# Shaping a minibinder for SsrA-binding protein

The target is bacterial SsrA-binding protein, which works with tmRNA to rescue stalled ribosomes. The site considered here is a stretch of β-sheet bordered by helices and loops.

Target sequence: MKIVNKKATFDYTISERLEAGIQLTGAEVKSIRSGHASLEGSFVRVIGSEAYLVNAQIFPFQYARPEGYDPKRTRKLLLHRRELISLHSKSEGAHLTLVPLSWYTKGPFIKLEIGVAKGKKEYEKRETIKKRDHRRELEKEYRGKVR

The starting minibinder, 94 residues long: EEEEEEDNLVHILFPKELPEGLSAEDFNSGSADNSAEVNPETRIVRITLRKKGSDKTLVIEVPVVFENLGEALDVRVEKDSDDDLWIAVTIRLQ

Predicted complex (target, then binder):
């Protein structure tokens, strides 16, 4: 099972990808395996010598929400020390954004794919939209000539 | 049963870079050769991996964010690369 952050590649250019472990309850793992989780709007922060997944949403599995459970609780990520140092430097020094790209199951455990990202410029987004709109205009013009 | 058991478990998965001179092939996936001890006061899990055919061990300490930690139920090891492992620990909450 894999849940992808589809919007991340639209909003960002991804230069590097890393795998991280994550500390989860069994109930949270169940929810991810069932597709009841979302990475949309989430991000990764490095604070001191630790990494965290922020604003990711894991819904309660099947039944009423347990009392005291926050679906968007901050979750601790586990990386190689060398990777953690590299991400910290890129986030702090190069002002790059750390975005979660996907999470997937491996047995009872979940791995998180992290992307090192630079935001796409407005020009790049506008060129994509213009190309799409130009294609639509050509289709309309063709139909008009036939009629 | 299983659903209640899962609600009282935490799963910790992390990568570990091996010291020079050790290879991922030197360690068993899971068994009586690998163990974990939980210190509920410090919330540190001490994992001991035994090298194949040896009394030598690799000791790893991992801080855990969850409270009310009980006993570790399972320690599994998977090869990430020749020099790295993924280590997976399952712990019961009290």
């Amino acid at each position: 099972m894999k849940i992808v952050n589809k919007k991340a590649t639209f909003d960002y250019t991804i230069s590097e990808r890393l795998e991280a472990g994550i500390q989860l309850t069994g109930a949270e793992v169940k929810s991810i395996r069932s597709g009841h989780a979302s990475l949309e709007g989430s991000f990764v922060r490095v604070i001191g010598s630790e990494a965290y997944l922020v604003n990711a949403q894991i819904f309660p599995f099947q039944y009423a929400r347990p009392e005291g459970y926050d679906p968007k609780r901050t979750r601790k990520l586990l990386l190689h020390r060398r990777e953690l140092i590299s991400l910290h430097s890129k986030s702090e020094g190069a002002h790059l954004t750390l975005v979660p790209l996907s999470w997937y199951t491996k047995g009872p455990f979940i791995k998180l794919e992290i992307g090192v990202a630079k935001g796409k410029k407005e020009y790049e987004k506008r060129e994509t939209i213009k190309k799409r709109d130009h294609r639509r205009e050509l289709e309309k013009e063709y139909r008009g000539k036939v009629r | 049963e299983e659903e209640e058991e899962e609600d009282n478990l935490v799963h910790i998965l992390f990568p570990k870079e091996l010291p020079e001179g050790l290879s991922a092939e030197d360690f068993n996936s899971g068994s009586a050769d690998n163990s974990a001890e939980v210190n509920p006061e410090t919330r540190i899990v001490r994992i001991t991996l035994r090298k194949k055919g040896s009394d030598k061990t690799l000791v790893i300490e991992v801080p855990v964010v969850f409270e009310n930690l009980g006993e570790a139920l399972d320690v599994r090891v998977e090869k990430d690369s020749d020099d790295d492992l993924w280590i997976a620990v399952t712990i019961r909450l009290q």

All structures and outcomes described here are computed; none comes from an experiment.

The binder's first strand makes backbone hydrogen bonds to target Leu24 and Gly26. A binder loop covers target Gln23, while the fifth and sixth strands reach target Lys106, Phe109 and Arg82. Every swap is in the binder, and each variant is built on and compared with the incumbent, the best design so far.

## The first and sixth strands

A88W+T90Y is a predicted regression from the starting design. Trp88 rests on target Phe109 just as alanine does, while Tyr90 loses threonine's faint contact with that ring. The salt bridge from binder Glu78 to target Lys106 also disappears. Added bulk may unsettle this patch, though neither swap can be blamed alone.

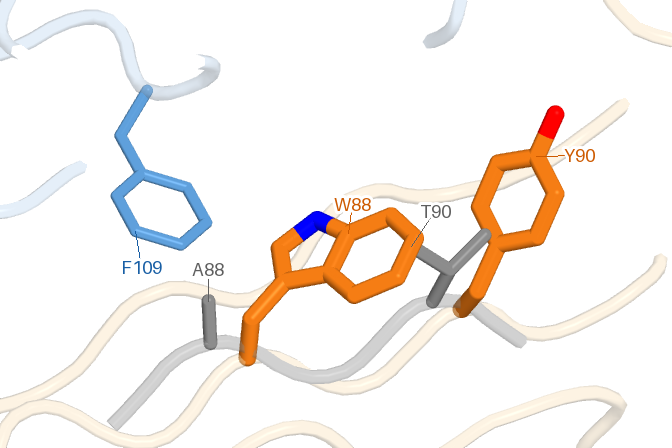
A88W+T90Y beside target Phe109, with old side chains in gray, new ones in orange and target residues in blue. Only one of the repeated predictions is pictured each time, with dashes for its possible hydrogen bonds; the text follows the consensus of the predictions, so the two can differ.

With E17W+W86K, predicted binding drops sharply. In the incumbent, binder Glu17 forms a salt bridge with target Arg82, and binder Trp86 lies across target Glu19, Ala20 and Lys111. The variant cannot be placed reliably, plausibly because it gives up both a charge pair and a broad aromatic surface.

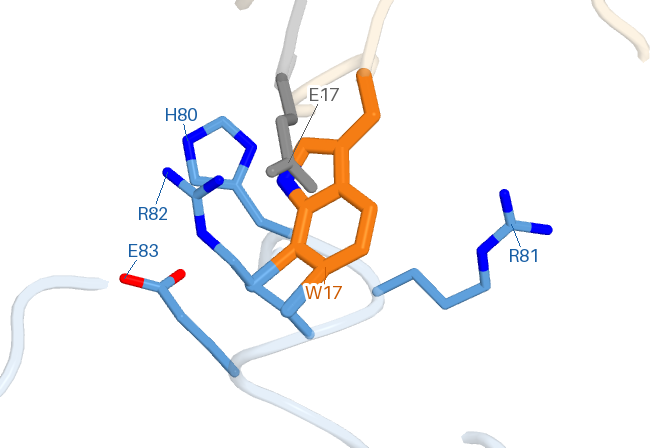
E17W beside target His80, Arg81, Arg82 and Glu83.

Relative to the incumbent, F14W is expected to bind worse. Either ring leans on target Leu78, and the variant even adds contacts elsewhere, with target Ala27 and His80. The contacts do not explain the decline.

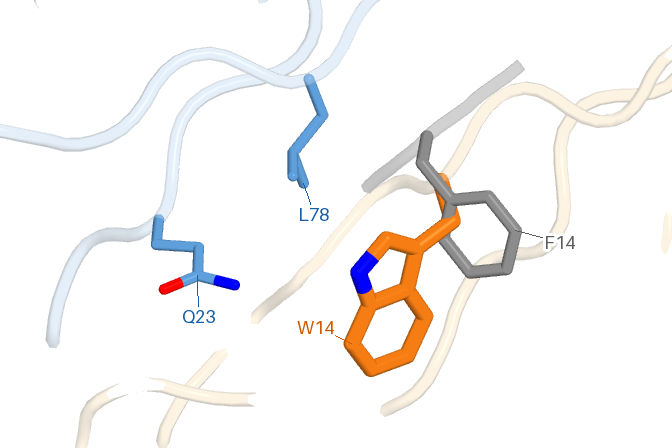
F14W with target Gln23 and Leu78.

H11D+L13Q is modelled as far weaker than the incumbent. Binder His11 normally bonds to the backbone of target Leu24 and touches Phe109, while binder Leu13 nestles among target Gly21, Phe109 and Lys111. No dependable bound arrangement emerges, suggesting that one or both polar replacements suit this surface poorly.

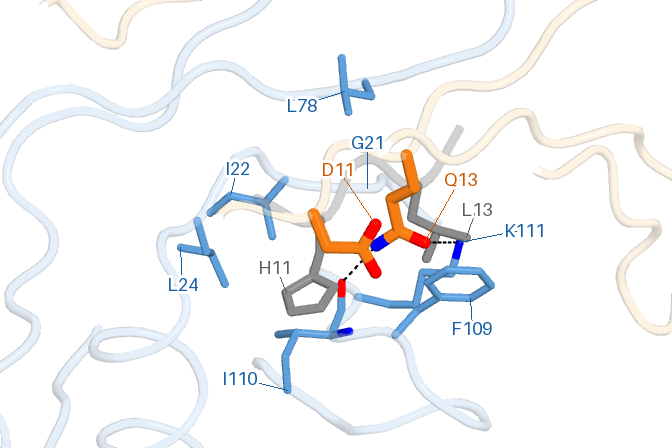
H11D+L13Q among target Gly21, Ile22, Leu24, Phe109 and Lys111.

L13D alone is a large predicted regression, again without a trustworthy model of the complex. Putting a carboxylate where leucine meets target Gly21 and Phe109 probably strips water from the charge, at a cost that nearby target Lys111 cannot repay.

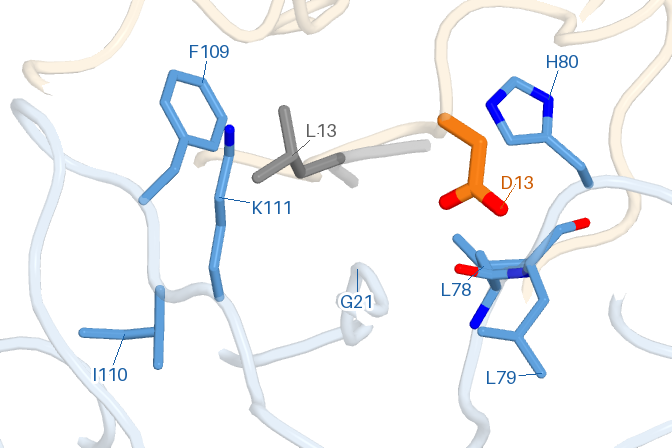
L13D laid onto the earlier design's pose, near target Gly21, Phe109, Ile110 and Lys111.

With D84K+A88V, computed binding falls steeply. The incumbent's Asp84 touches target His80 and pairs with Arg82, and its Ala88 meets target Phe109. The variant's position is uncertain. Lysine would be expected to repel the arginine, but valine's extra bulk may contribute too. The starting design remains the incumbent.

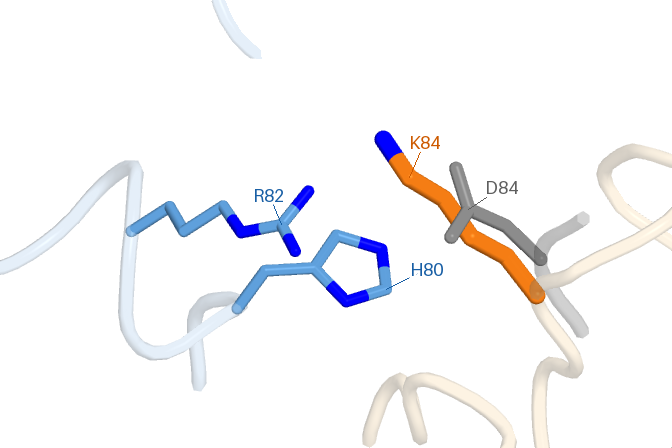
D84K beside target His80 and Arg82.

## Around target Leu78 and His80

K16Y+R76Q is expected to bind better and becomes the incumbent. Tyr16 only grazes target His80, as lysine does, and neither residue at binder position 76 has a lasting contact. Elsewhere, binder Val10 settles against target Thr25, and binder Asp80 no longer sits near the like charge of target Glu19. Shedding positive charge may help against this basic target, but the direct contacts offer no explanation.

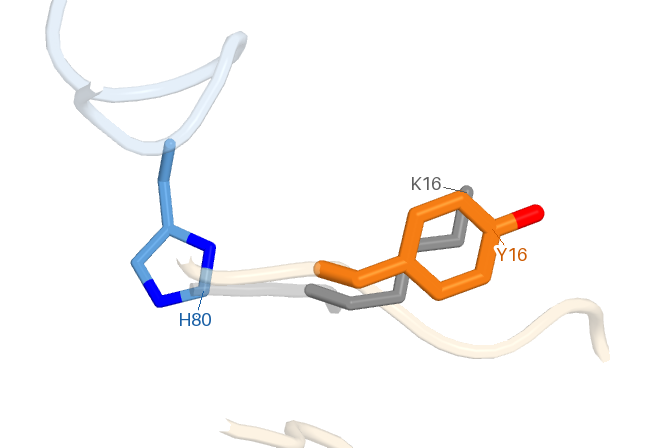
K16Y beside target His80.

I12V+F14M is modelled as stronger than the incumbent, and both swaps carry forward. Val12 keeps isoleucine's contact with target Gln23, and Met14 keeps phenylalanine's with target Leu78. Binder His11 shifts from target Phe109 to Val29, and binder Gln76 reaches that phenylalanine. Smaller or more flexible side chains may seat the strand better, even though binder Glu78 loses its salt bridge and binder Asp80 again approaches target Glu19.

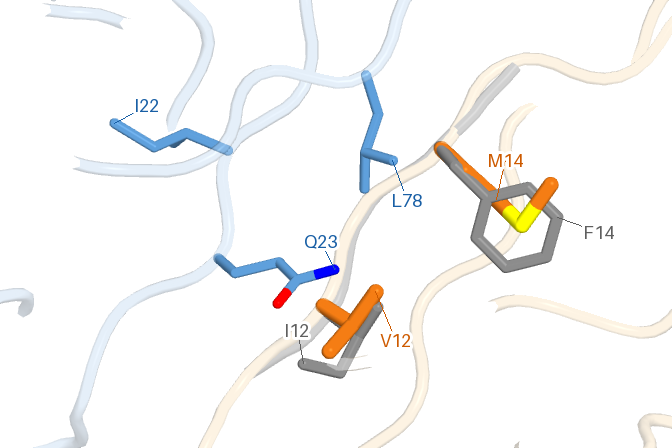
I12V+F14M with target Ile22, Gln23 and Leu78.

P15Q+Q76M is a large predicted step back. Binder Pro15 fits against target Leu78, Leu79 and His80, whereas glutamine keeps only the histidine, adding a hydrogen bond to it. Methionine at 76 meets target Pro108 instead of Phe109. Binder Leu13 also leaves its usual partners for target Ile22. Losing proline's compact, rigid ring may reseat the strand, although that swap is not tested alone.

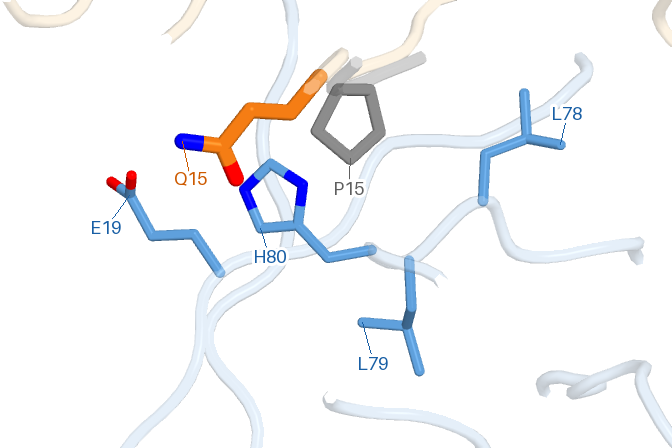
P15Q with target Glu19, Leu78, Leu79 and His80.

## Along the target's strand edge

With L13T, predicted binding goes up, making this the incumbent. Threonine retains leucine's contacts with target Gly21 and Phe109 and trades Lys111 for Ile110. It also hydrogen-bonds to the backbone of target Ile110, while its own backbone pairs with target Ile22. Binder Glu78 regains its salt bridge to target Lys106. A small, neutral side chain probably lets the strands close up while giving its hydroxyl a partner.

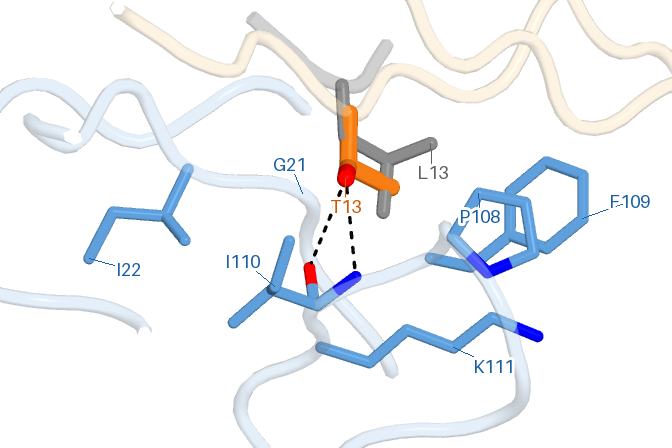
L13T among target Gly21, Ile22, Phe109 and Ile110.

V10I is expected to bind about as well as the incumbent and is not kept. Valine skims target Leu24, Thr25 and Gly26; isoleucine sits more firmly on Thr25, to no evident benefit.

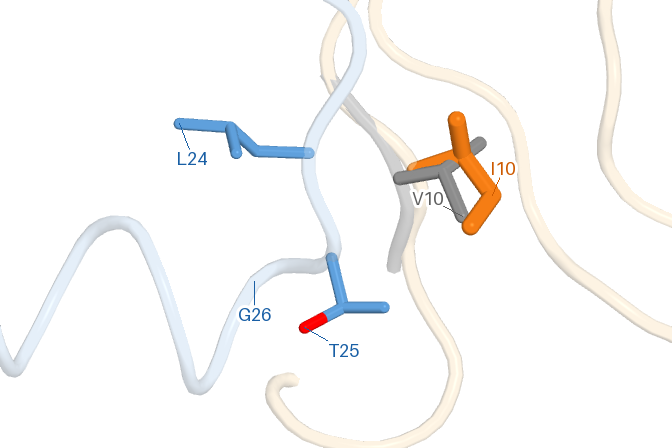
V10I beside target Leu24, Thr25 and Gly26.

Against the incumbent, H11L+V77F is computed to be weaker. Leu11 preserves histidine's backbone bond to target Leu24 and its contact with Val29, and also reaches target Ile110. Phe77, like valine, only brushes target Phe109. These contacts leave the loss unexplained.

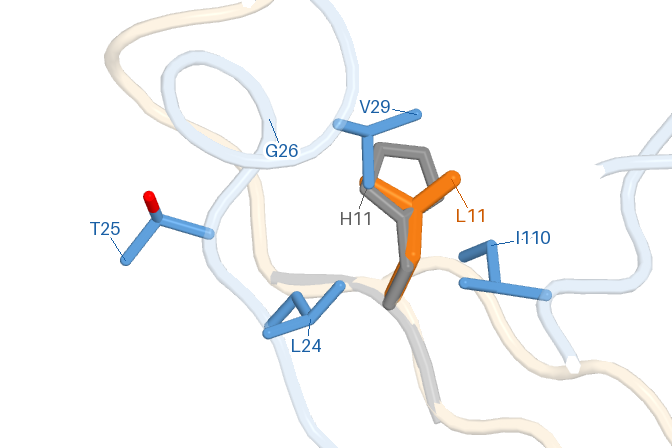
H11L near target Leu24, Val29 and Ile110.

T13W is a major predicted regression. Tryptophan keeps the backbone pairing with target Ile22 and spreads onto Leu24 and Val29, but loses threonine's contact with target Gly21 and hydrogen bond to Ile110. Binder Glu78 also parts from target Lys106. The ring touches more of the target, yet is probably too large to sit here without disturbing its surroundings.

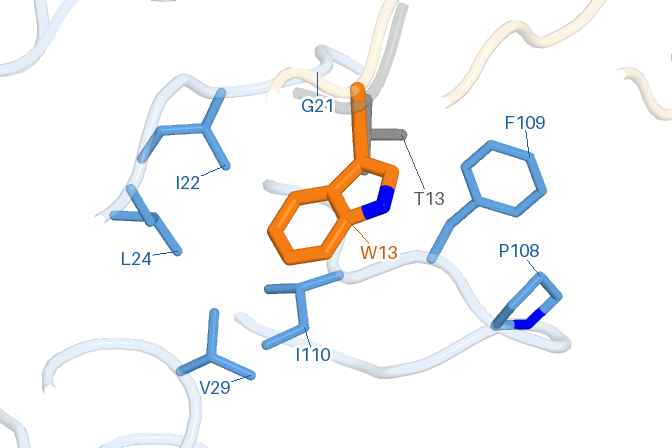
T13W among target Gly21, Ile22, Leu24, Val29 and Ile110.

## The binder's first helix

With E3P+I87V, predicted binding stays about level, and the incumbent stands. Pro3 meets target Tyr63, where glutamate has no stable partner, while Val87 remains as marginal to target Phe109 as isoleucine is.

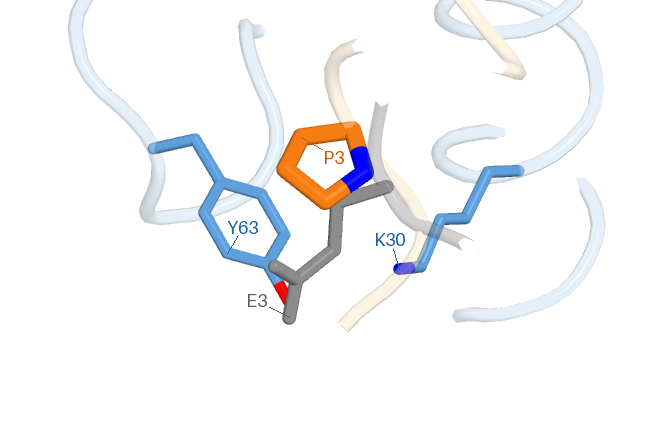
E3P near target Lys30 and Tyr63.

D7M is expected to bind much like the incumbent and is not adopted. Aspartate's glancing contact with target Ala27 gives way to methionine resting on target Ala64. Extra contacts from this helix seem to add little.

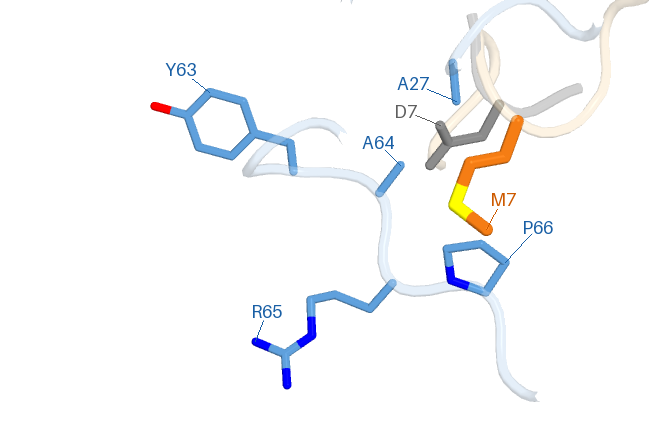
D7M near target Ala27, Tyr63 and Ala64.

## Around target Phe109 and Gln23

I87F+A88W is modelled as weaker than the incumbent. Binder position 87 still hardly reaches target Phe109. Trp88 keeps alanine's contacts with target Pro108 and Phe109 and adds Val29 and Ile110, but binder Thr13 loses its packing against that isoleucine. Both variants containing A88W break the salt bridge to target Lys106, which suggests crowding without proving it.

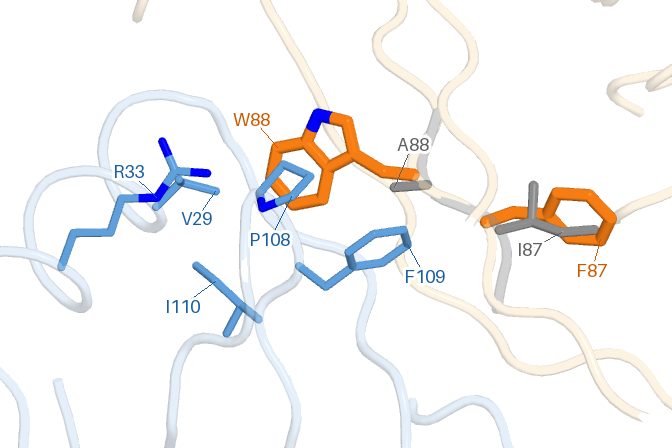
I87F+A88W near target Val29, Pro108, Phe109 and Ile110.

V12I+F66D is a predicted regression from the incumbent. Binder position 12 touches target Gln23 either way. Binder Phe66, however, covers target Gln23, Leu24, Thr25 and Arg73, while aspartate offers only a hydrogen bond to the glutamine. The backbones of binder Pro63 and Val65 also lose their bonds to target Gln23, so the ring may help hold the whole loop in place.

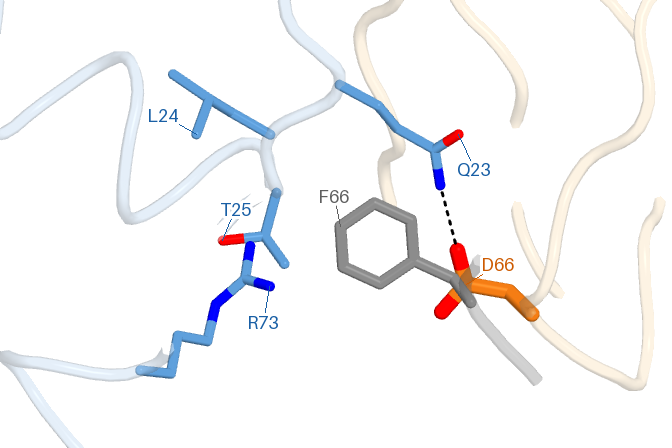
F66D with target Gln23, Leu24, Thr25 and Arg73.

## The whole interface

The best design carries I12V+L13T+F14M+K16Y+R76Q. It is predicted to bind far better than the start, and its interface is modelled with confidence.

Final sequence: EEEEEEDNLVHVTMPYELPEGLSAEDFNSGSADNSAEVNPETRIVRITLRKKGSDKTLVIEVPVVFENLGEALDVQVEKDSDDDLWIAVTIRLQ

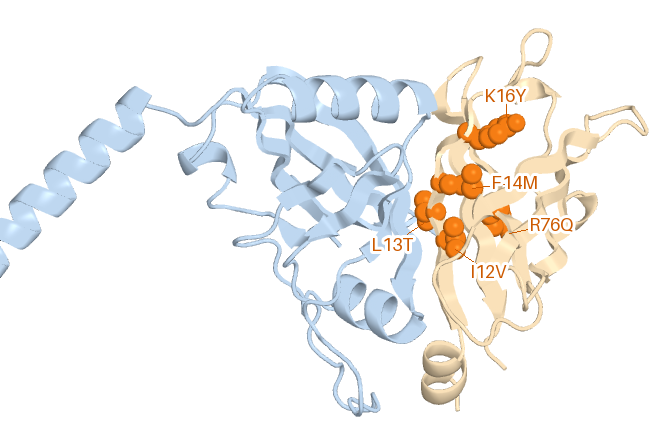
The final complex, with the target in pale blue, the binder in pale orange and side chains that differ from the start as orange spheres.

The predictions favor a binder whose first strand pairs with the backbone of target Ile22, Leu24 and Gly26. The clearest preference is at binder position 13, where small, neutral, hydrogen-bonding threonine beats leucine, and aspartate or tryptophan does much harm. Val12 and Met14 are favored as a pair, as are Tyr16 and Gln76, while tryptophan at 14 is disfavored.

Evidence from paired swaps is less certain, but supports keeping binder His11, Pro15 against target Leu78 through His80, aromatic rings at binder positions 66 and 86, and a small residue at 88. It also supports acids at binder positions 17 and 84, facing target Arg82. The changes to avoid, in these models, are burying a charge at the strand edge, breaking up those charge pairs, and adding bulk simply because it touches more of the target.